# Side chains at a nanobody interface with a YlmC/YmxH protein

Target, a YlmC/YmxH family sporulation protein from uncultured Agathobaculum sp. (possibly one domain of it): MGLMRFSELHCREVINLCDGARLGEVCDLIFDPVCGQITAIVVPGQGGVLGLFSRQEQEIPWRCIETLGEDYILVKLPH

Starting nanobody: QVQLVESGGGLVQPGGSLRLSCVASGFIPNVLLHNWFRQAPGKEREFVAGVVVENDKTYYADSVKGRFTVSRDDAKNTVYLQMNSLKPEDTGVYYCKRLGRKGYPDLWGQGTQVTVSS

Modelled complex:
Amino acid sequence: MGLMRFSELHCREVINLCDGARLGEVCDLIFDPVCGQITAIVVPGQGGVLGLFSRQEQEIPWRCIETLGEDYILVKLPH
Amino acid sequence: QVQLVESGGGLVQPGGSLRLSCVASGFIPNVLLHNWFRQAPGKEREFVAGVVVENDKTYYADSVKGRFTVSRDDAKNTVYLQMNSLKPEDTGVYYCKRLGRKGYPDLWGQGTQVTVSS
């Protein structure tokens, strides 16, 4: 796989192989600004606390990605 | 509506083998994963094994790795779970699941009982 823009990664659905859970779509990246290395992808959390406006995002380390598919991403996270 | 039907379960002695089948009643478009889950009485459903449709890469729970093998026969719309060296801990209802790409539904089978006891 060659170089990729974030716009190509953005909105791909992330699925955990370990339980088949749909974790949502990629909404952000985390990278180390010193070396430029991407360290994680970010997906929406399952939801916020009832009655609060905040949402919990889930950071998924890049090393947990098993497959970068055309319109999906498969990750392996412990259950 | 398309249905998944598991078969091949039964009573078997420890150390024995069973082969489960999961047959789809019709074409299911845009399947991403074929998964097997199991549930023992009083316990949560747990992942057992799966295969990614795009590249045929297989994944197994640590508890079954080396003993179970998942495979596919696309011409028959069938996914198999070969279970070898069965242990009492493998007892439970086994379910197949087909997880769809974005915008396509997930499908579950109704389950087949596997009982491993002497």
């Amino acid at each position: 796989m060659g170089l990729m823009r974030f716009s190509e990664l953005h909105c791909r659905e992330v699925i955990n192989l370990c339980d088949g859970a749909r974790l949502g779509e990629v909404c952000d990246l985390i990278f180390d600004p010193v070396c430029g290395q991407i360290t994680a992808i970010v997906v929406p959390g399952q939801g916020g606390v009832l009655g609060l406006f905040s949402r919990q995002e889930q950071e998924i380390p890049w090393r947990c990605i098993e497959t970068l598919g055309e319109d999906y991403i498969l990750v392996k996270l412990p259950h | 509506q398309v249905q998944l039907v598991e078969s091949g379960g039964g009573l078997v002695q420890p150390g024995g083998s069973l082969r489960l089948s999961c047959v789809a009643s019709g074409f299911i478009p845009n399947v991403l994963l074929h998964n097997w889950f199991r549930q023992a009485p009083g316990k949560e459903r747990e992942f057992v094994a799966g295969v990614v449709v795009e590249n045929d890469k297989t994944y197994y729970a640590d508890s079954v790795k080396g003993r179970f093998t998942v495979s596919r026969d696309d011409a028959k719309n069938t996914v198999y779970l070969q279970m070898n060296s069965l242990k009492p801990e493998d007892t439970g209802v086994y379910y197949c699941k087909r997880l769809g790409r974005k915008g396509y539904p997930d499908l579950w089978g109704q389950g087949t009982q596997v009982t491993v006891s002497s």

The site combined hydrophobic target residues (Ile15, Leu17, Tyr72, Leu74) with charged ones (Arg22, Glu25, Glu66, Asp71). The nanobody's CDR1 lay against the hydrophobic group, CDR2 reached Glu66, Tyr72 and Leu74, and CDR3 formed salt bridges with Arg22, Glu25 and Asp71. Numbering was sequential along each chain, with no antibody scheme.

All structures were computer models, and their effects on binding were predicted, not measured. Each mutant was compared with the reference, meaning the best design so far. Mutations always refer to the nanobody.

## The three loops

Y59I, in CDR2, was expected to make little difference. Isoleucine rested on the target's Leu17 and Glu66 as tyrosine had, suggesting that a nonpolar side chain could stand in for the ring. Other contacts shifted, and the starting design remained the reference.

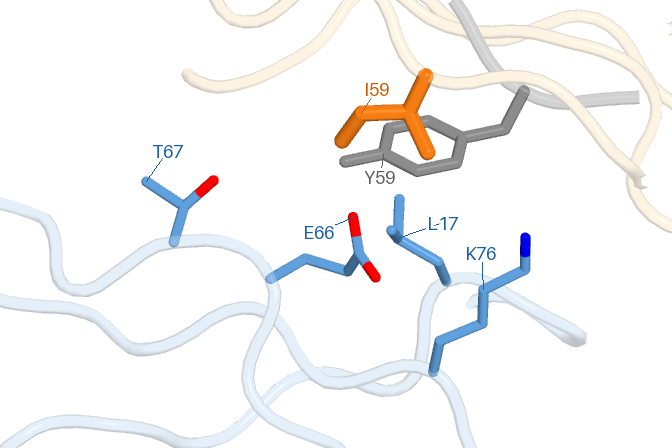
Y59I near target Leu17 and Glu66, with the old side chain gray, the new one orange and target residues blue. Here and below, any dashes link polar atoms that lie close in one sampled model; some don't hold up in repeat predictions, and the text doesn't count them.

L32V/V52K was expected to hurt. In CDR1, Leu32 had spanned the target's Ile15, Tyr72 and Leu74, whereas the shorter valine reached only Tyr72. In CDR2, Val52 had touched Leu74, but lysine found no stable partner. Either loss of hydrophobic contact could have been responsible.

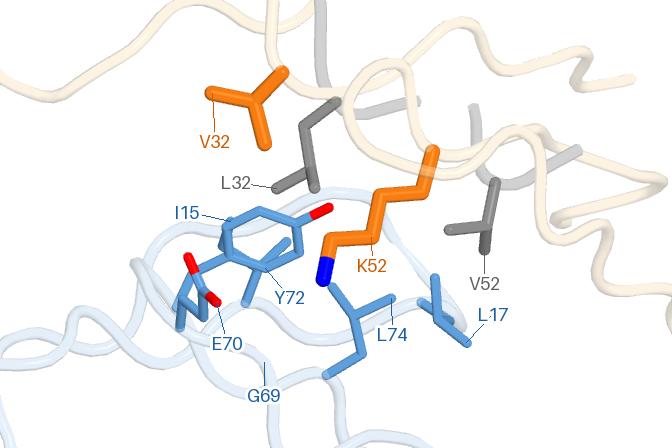
L32V/V52K near target Ile15, Tyr72 and Leu74.

For the CDR3 pair G100P/Y104S, the expected effect was neutral. Proline preserved the backbone hydrogen bond from position 100 to the target's Arg22, and serine, like Tyr104, only grazed that arginine. Elsewhere, new contacts with target Gly20 and Glu13 came alongside a potentially repulsive approach of nanobody Lys65 to target Lys76.

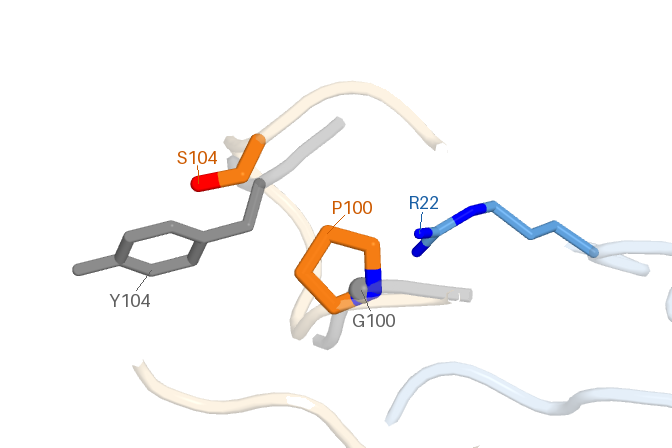
G100P/Y104S beside target Arg22.

Y59K was expected to hurt binding. Tyrosine had covered the target's Leu17 and Glu66, but the lysine mutant could not be placed reliably. Although lysine might have paired with Glu66, its charge was perhaps a poor match for Leu17 and the nearby target Lys76.

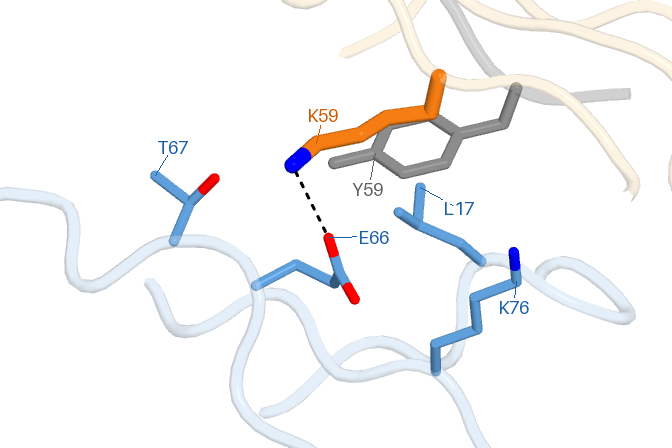
Y59K with target Leu17, Glu66 and Lys76.

## CDR3 around Ile15 and Arg22

Introducing L99F/R101Y was also expected to hurt. Leu99 had nestled against the target's Ile15, Gly20 and Arg22, while Arg101 had formed a salt bridge with Asp71 and leaned on Tyr72. The mutant had no trustworthy binding arrangement. Crowding by either ring was conceivable, but could not be established.

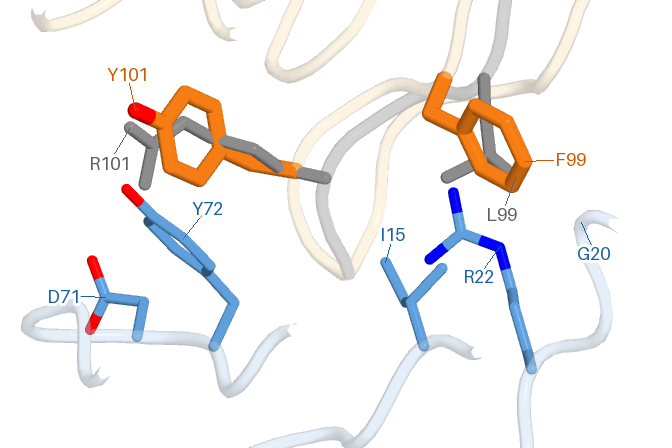
L99F/R101Y with target Ile15, Arg22, Asp71 and Tyr72.

L33I/L99V was expected neither to help nor to hurt. In CDR1, Leu33 had pressed against the target's Leu17, whereas isoleucine merely brushed Ile15, Leu17 and Leu74. Val99 kept Ile15 but lost Gly20 and Arg22. A new backbone hydrogen bond from nanobody Tyr104 to Arg22 may have compensated.

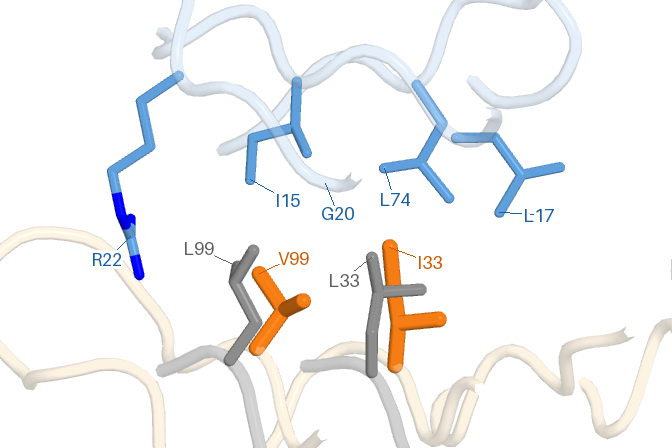
L33I/L99V among target Ile15, Leu17, Gly20 and Arg22.

Little change was expected from L99I/G100P. Isoleucine, like valine, retained only the target's Ile15, and Pro100 again held the backbone bond to Arg22. Covering Ile15 with a branched aliphatic group therefore seemed to be the main job of position 99.

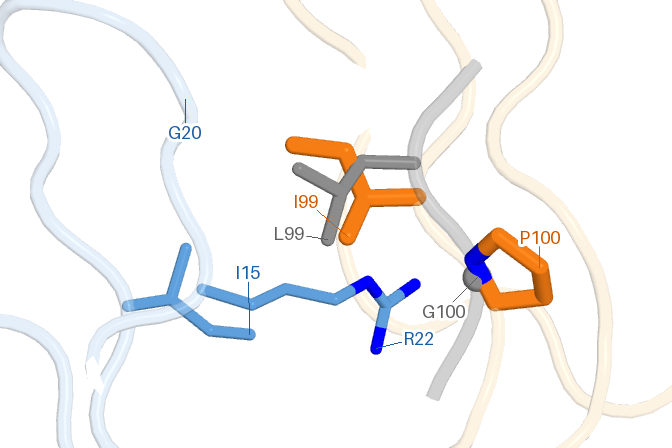
L99I/G100P near target Ile15, Gly20 and Arg22.

E54T/L99A was expected to hurt. In CDR2, threonine kept Glu54's hydrogen bond to the target's Tyr72 and also lay against it. Ala99, however, lost Ile15 and Gly20 and scarcely reached Arg22. Its small size was the likelier cause, although the mutations were not tested separately.

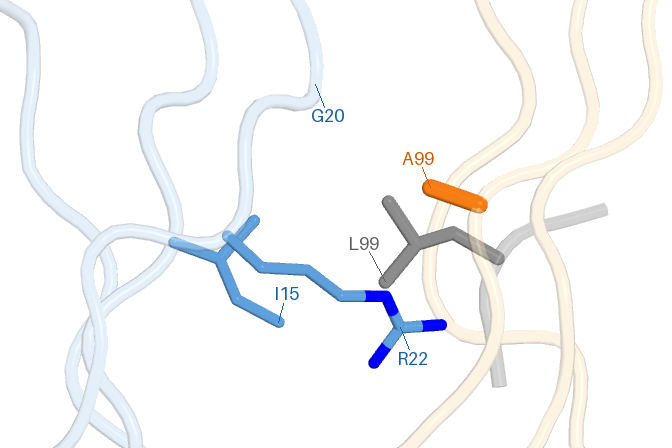
L99A with target Ile15, Gly20 and Arg22.

Y104F/D106E was expected to leave binding about the same. Position 104 went from grazing the target's Arg22 to bonding with it through the backbone, while Glu106 lost the salt bridge that aspartate had made there. The changes may have cancelled, or neither mattered much.

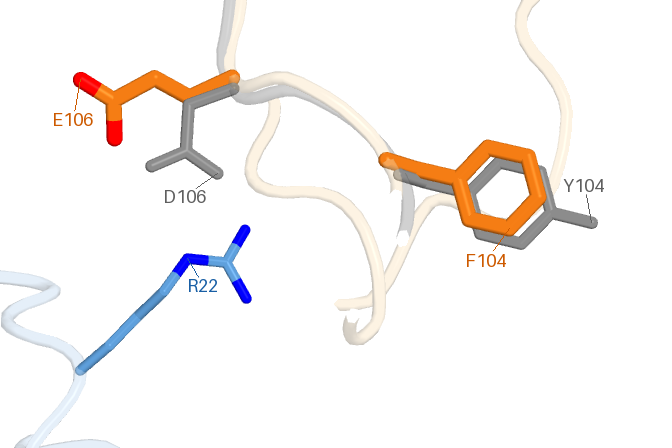
Y104F/D106E beside target Arg22.

## CDR2 and CDR3 across the strands

E54F/G100R was expected to help, and became the reference. Position 54 traded its hydrogen bond to the target's Tyr72 for nonpolar contact with Thr67, a plausible gain beside this partly hydrophobic surface. Arg100 kept glycine's backbone bond to Arg22, while Leu99 lost touch with Gly20. This comparison could not divide the credit between the mutations.

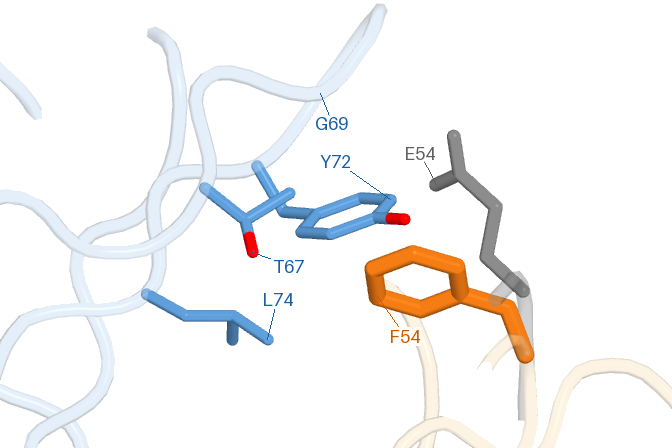
E54F near target Thr67, Tyr72 and Leu74.

L99H/Y104F was expected to hurt severely. Histidine kept leucine's contacts with the target's Ile15 and Arg22 and added a hydrogen bond to Arg22, while position 104 remained marginal. Farther away, nanobody Phe54 lost Thr67 and Arg101 lost Tyr72, though other contacts formed. Since Y104F had appeared in a neutral mutant, suspicion fell on the polar ring at 99, but the contacts did not explain so large a penalty.

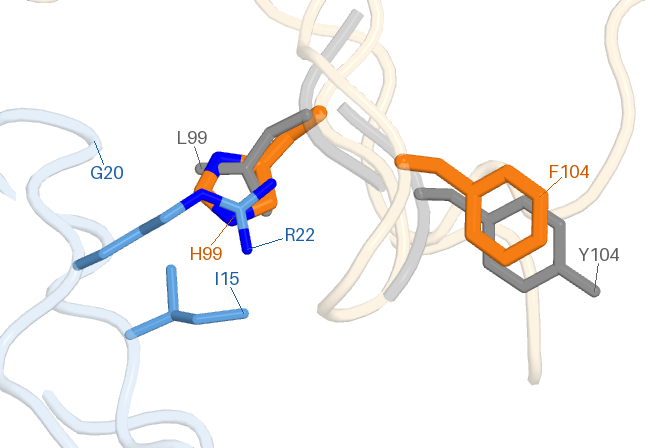
L99H/Y104F with target Ile15, Gly20 and Arg22.

Y59F/R101P, too, was expected to hurt greatly. In this reference, Tyr59 had touched the target's Leu17 and Lys76 and hydrogen-bonded to Glu66, while Arg101 had engaged Asp71 and Tyr72. No dependable complex emerged for the mutant. Phenylalanine lacked the bonding hydroxyl, and proline removed a charge and constrained CDR3, so either could have contributed.

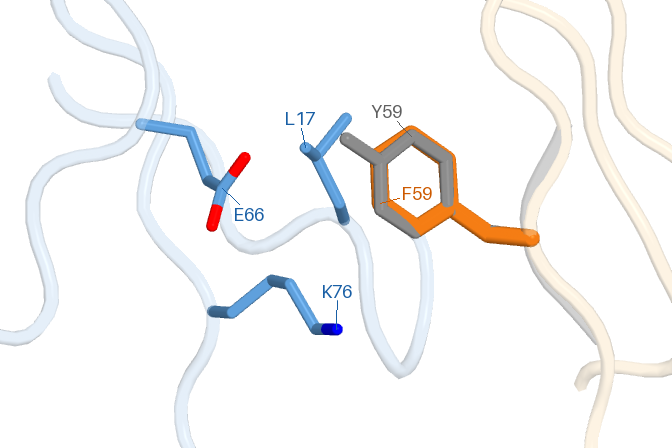
Y59F laid onto the reference's pose, with target Leu17, Glu66 and Lys76.

On its own, R100L was expected to hurt. The backbone bond to the target's Arg22 survived, but nanobody Phe54 lost contact with Thr67. Arginine was thus preferred to leucine even without a steady side-chain partner, perhaps through an indirect effect on how the loops sat.

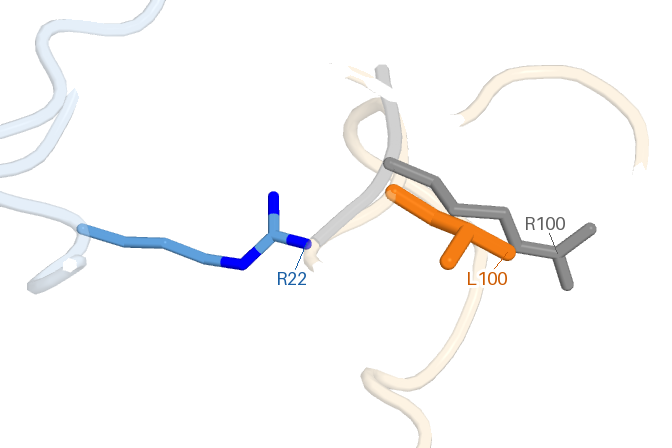
R100L beside target Arg22.

## Around Leu17 and Tyr72

L33F/R101L was expected to help, and was carried forward. Phe33 kept the target's Leu17 and extended to Gly20, where the absence of a side chain could leave room for a ring. Leu101 stayed on Tyr72 but gave up the salt bridge to Asp71. Nanobody Phe47 also reached Gly20, and Lys102 reached Glu13. Broader nonpolar contact plausibly outweighed the lost charge pair, though neither mutation was isolated.

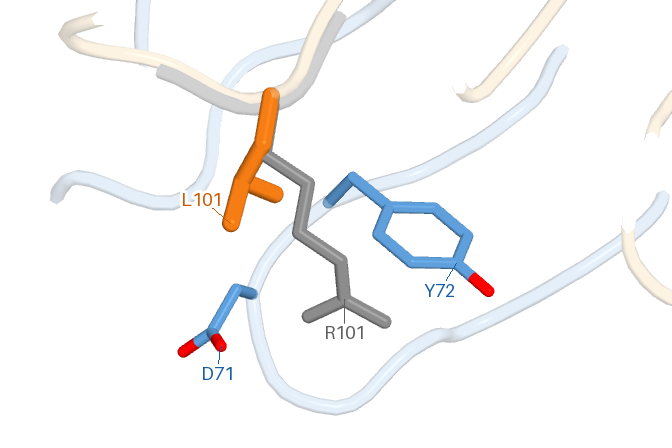
R101L with target Asp71 and Tyr72.

F33Y was expected to help further, and became the reference in turn. The ring still covered the target's Leu17 and Gly20, and the residue gained a hydrogen bond to the Leu17 backbone. Because only a hydroxyl had been added, that bond was the natural explanation.

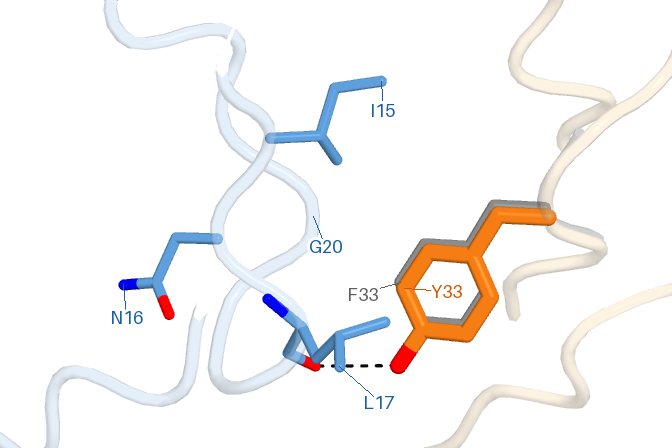
F33Y near target Leu17 and Gly20.

Restoring two starting residues with Y33L/F54E was expected to hurt badly. Leu33 kept the target's Leu17 but lost Gly20 and the backbone hydrogen bond. Phe54, which by then had spread over Thr67, Tyr72 and Leu74, gave way to a glutamate that only hydrogen-bonded to Tyr72. The result supported the value of the aromatic pair without separating their contributions.

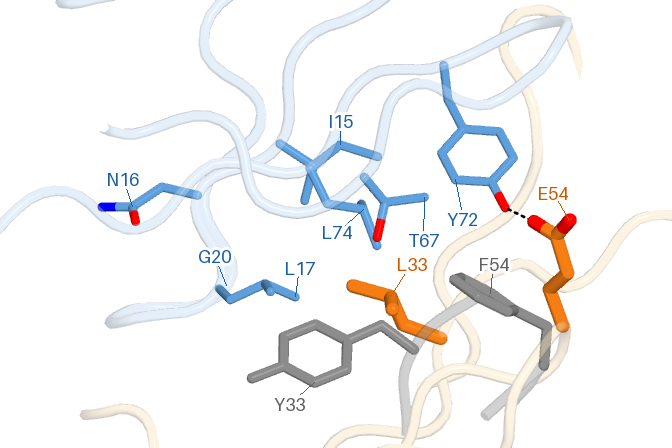
Y33L/F54E with target Leu17, Gly20, Thr67, Tyr72 and Leu74.

## The whole interface

The best design was the F33Y mutant, which carried L33Y/E54F/G100R/R101L relative to the start. It was expected to bind far better than the starting nanobody, although confidence in its modelled interface was only moderate.

Final nanobody: QVQLVESGGGLVQPGGSLRLSCVASGFIPNVLYHNWFRQAPGKEREFVAGVVVFNDKTYYADSVKGRFTVSRDDAKNTVYLQMNSLKPEDTGVYYCKRLRLKGYPDLWGQGTQVTVSS

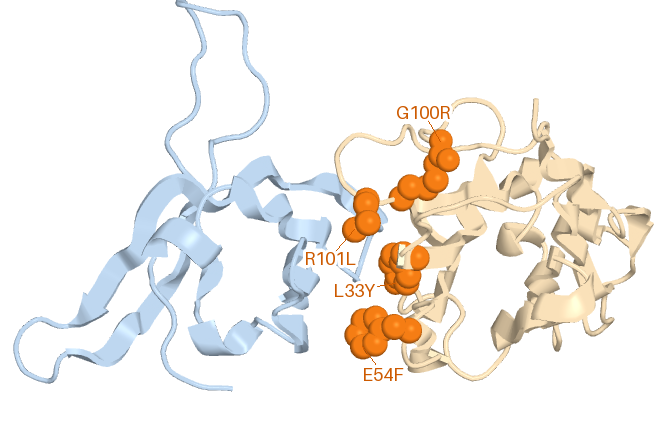
The final complex, with the target pale blue, the nanobody pale orange and side chains that differ from the start as orange spheres.

The predictions favored broad nonpolar coverage of this target, supported by well-placed hydrogen bonds. At nanobody position 33, that meant tyrosine, covering target Leu17 and Gly20 and bonding to the backbone. Position 54 appeared to suit an aromatic ring over Thr67, Tyr72 and Leu74. Position 99 accepted leucine, isoleucine or valine against Ile15, and arginine was preferred to leucine at 100. Leu32, Val52 and Leu101 completed the cover of Tyr72 and Leu74, while Tyr59 lay on Leu17, where isoleucine had also served in the starting design.

Salt bridges remained from nanobody Lys57, Lys102 and Asp106 to target Glu66, Glu25 and Arg22, respectively. The first two were never mutated, and the third was lost in one mutant without an expected net cost.

The predictions argued against lysine at 59 and leucine at 100. On the weaker evidence of paired mutations, they also disfavored alanine or a ring at 99, proline or tyrosine at 101, and a shorter side chain at 32 combined with a charge at 52.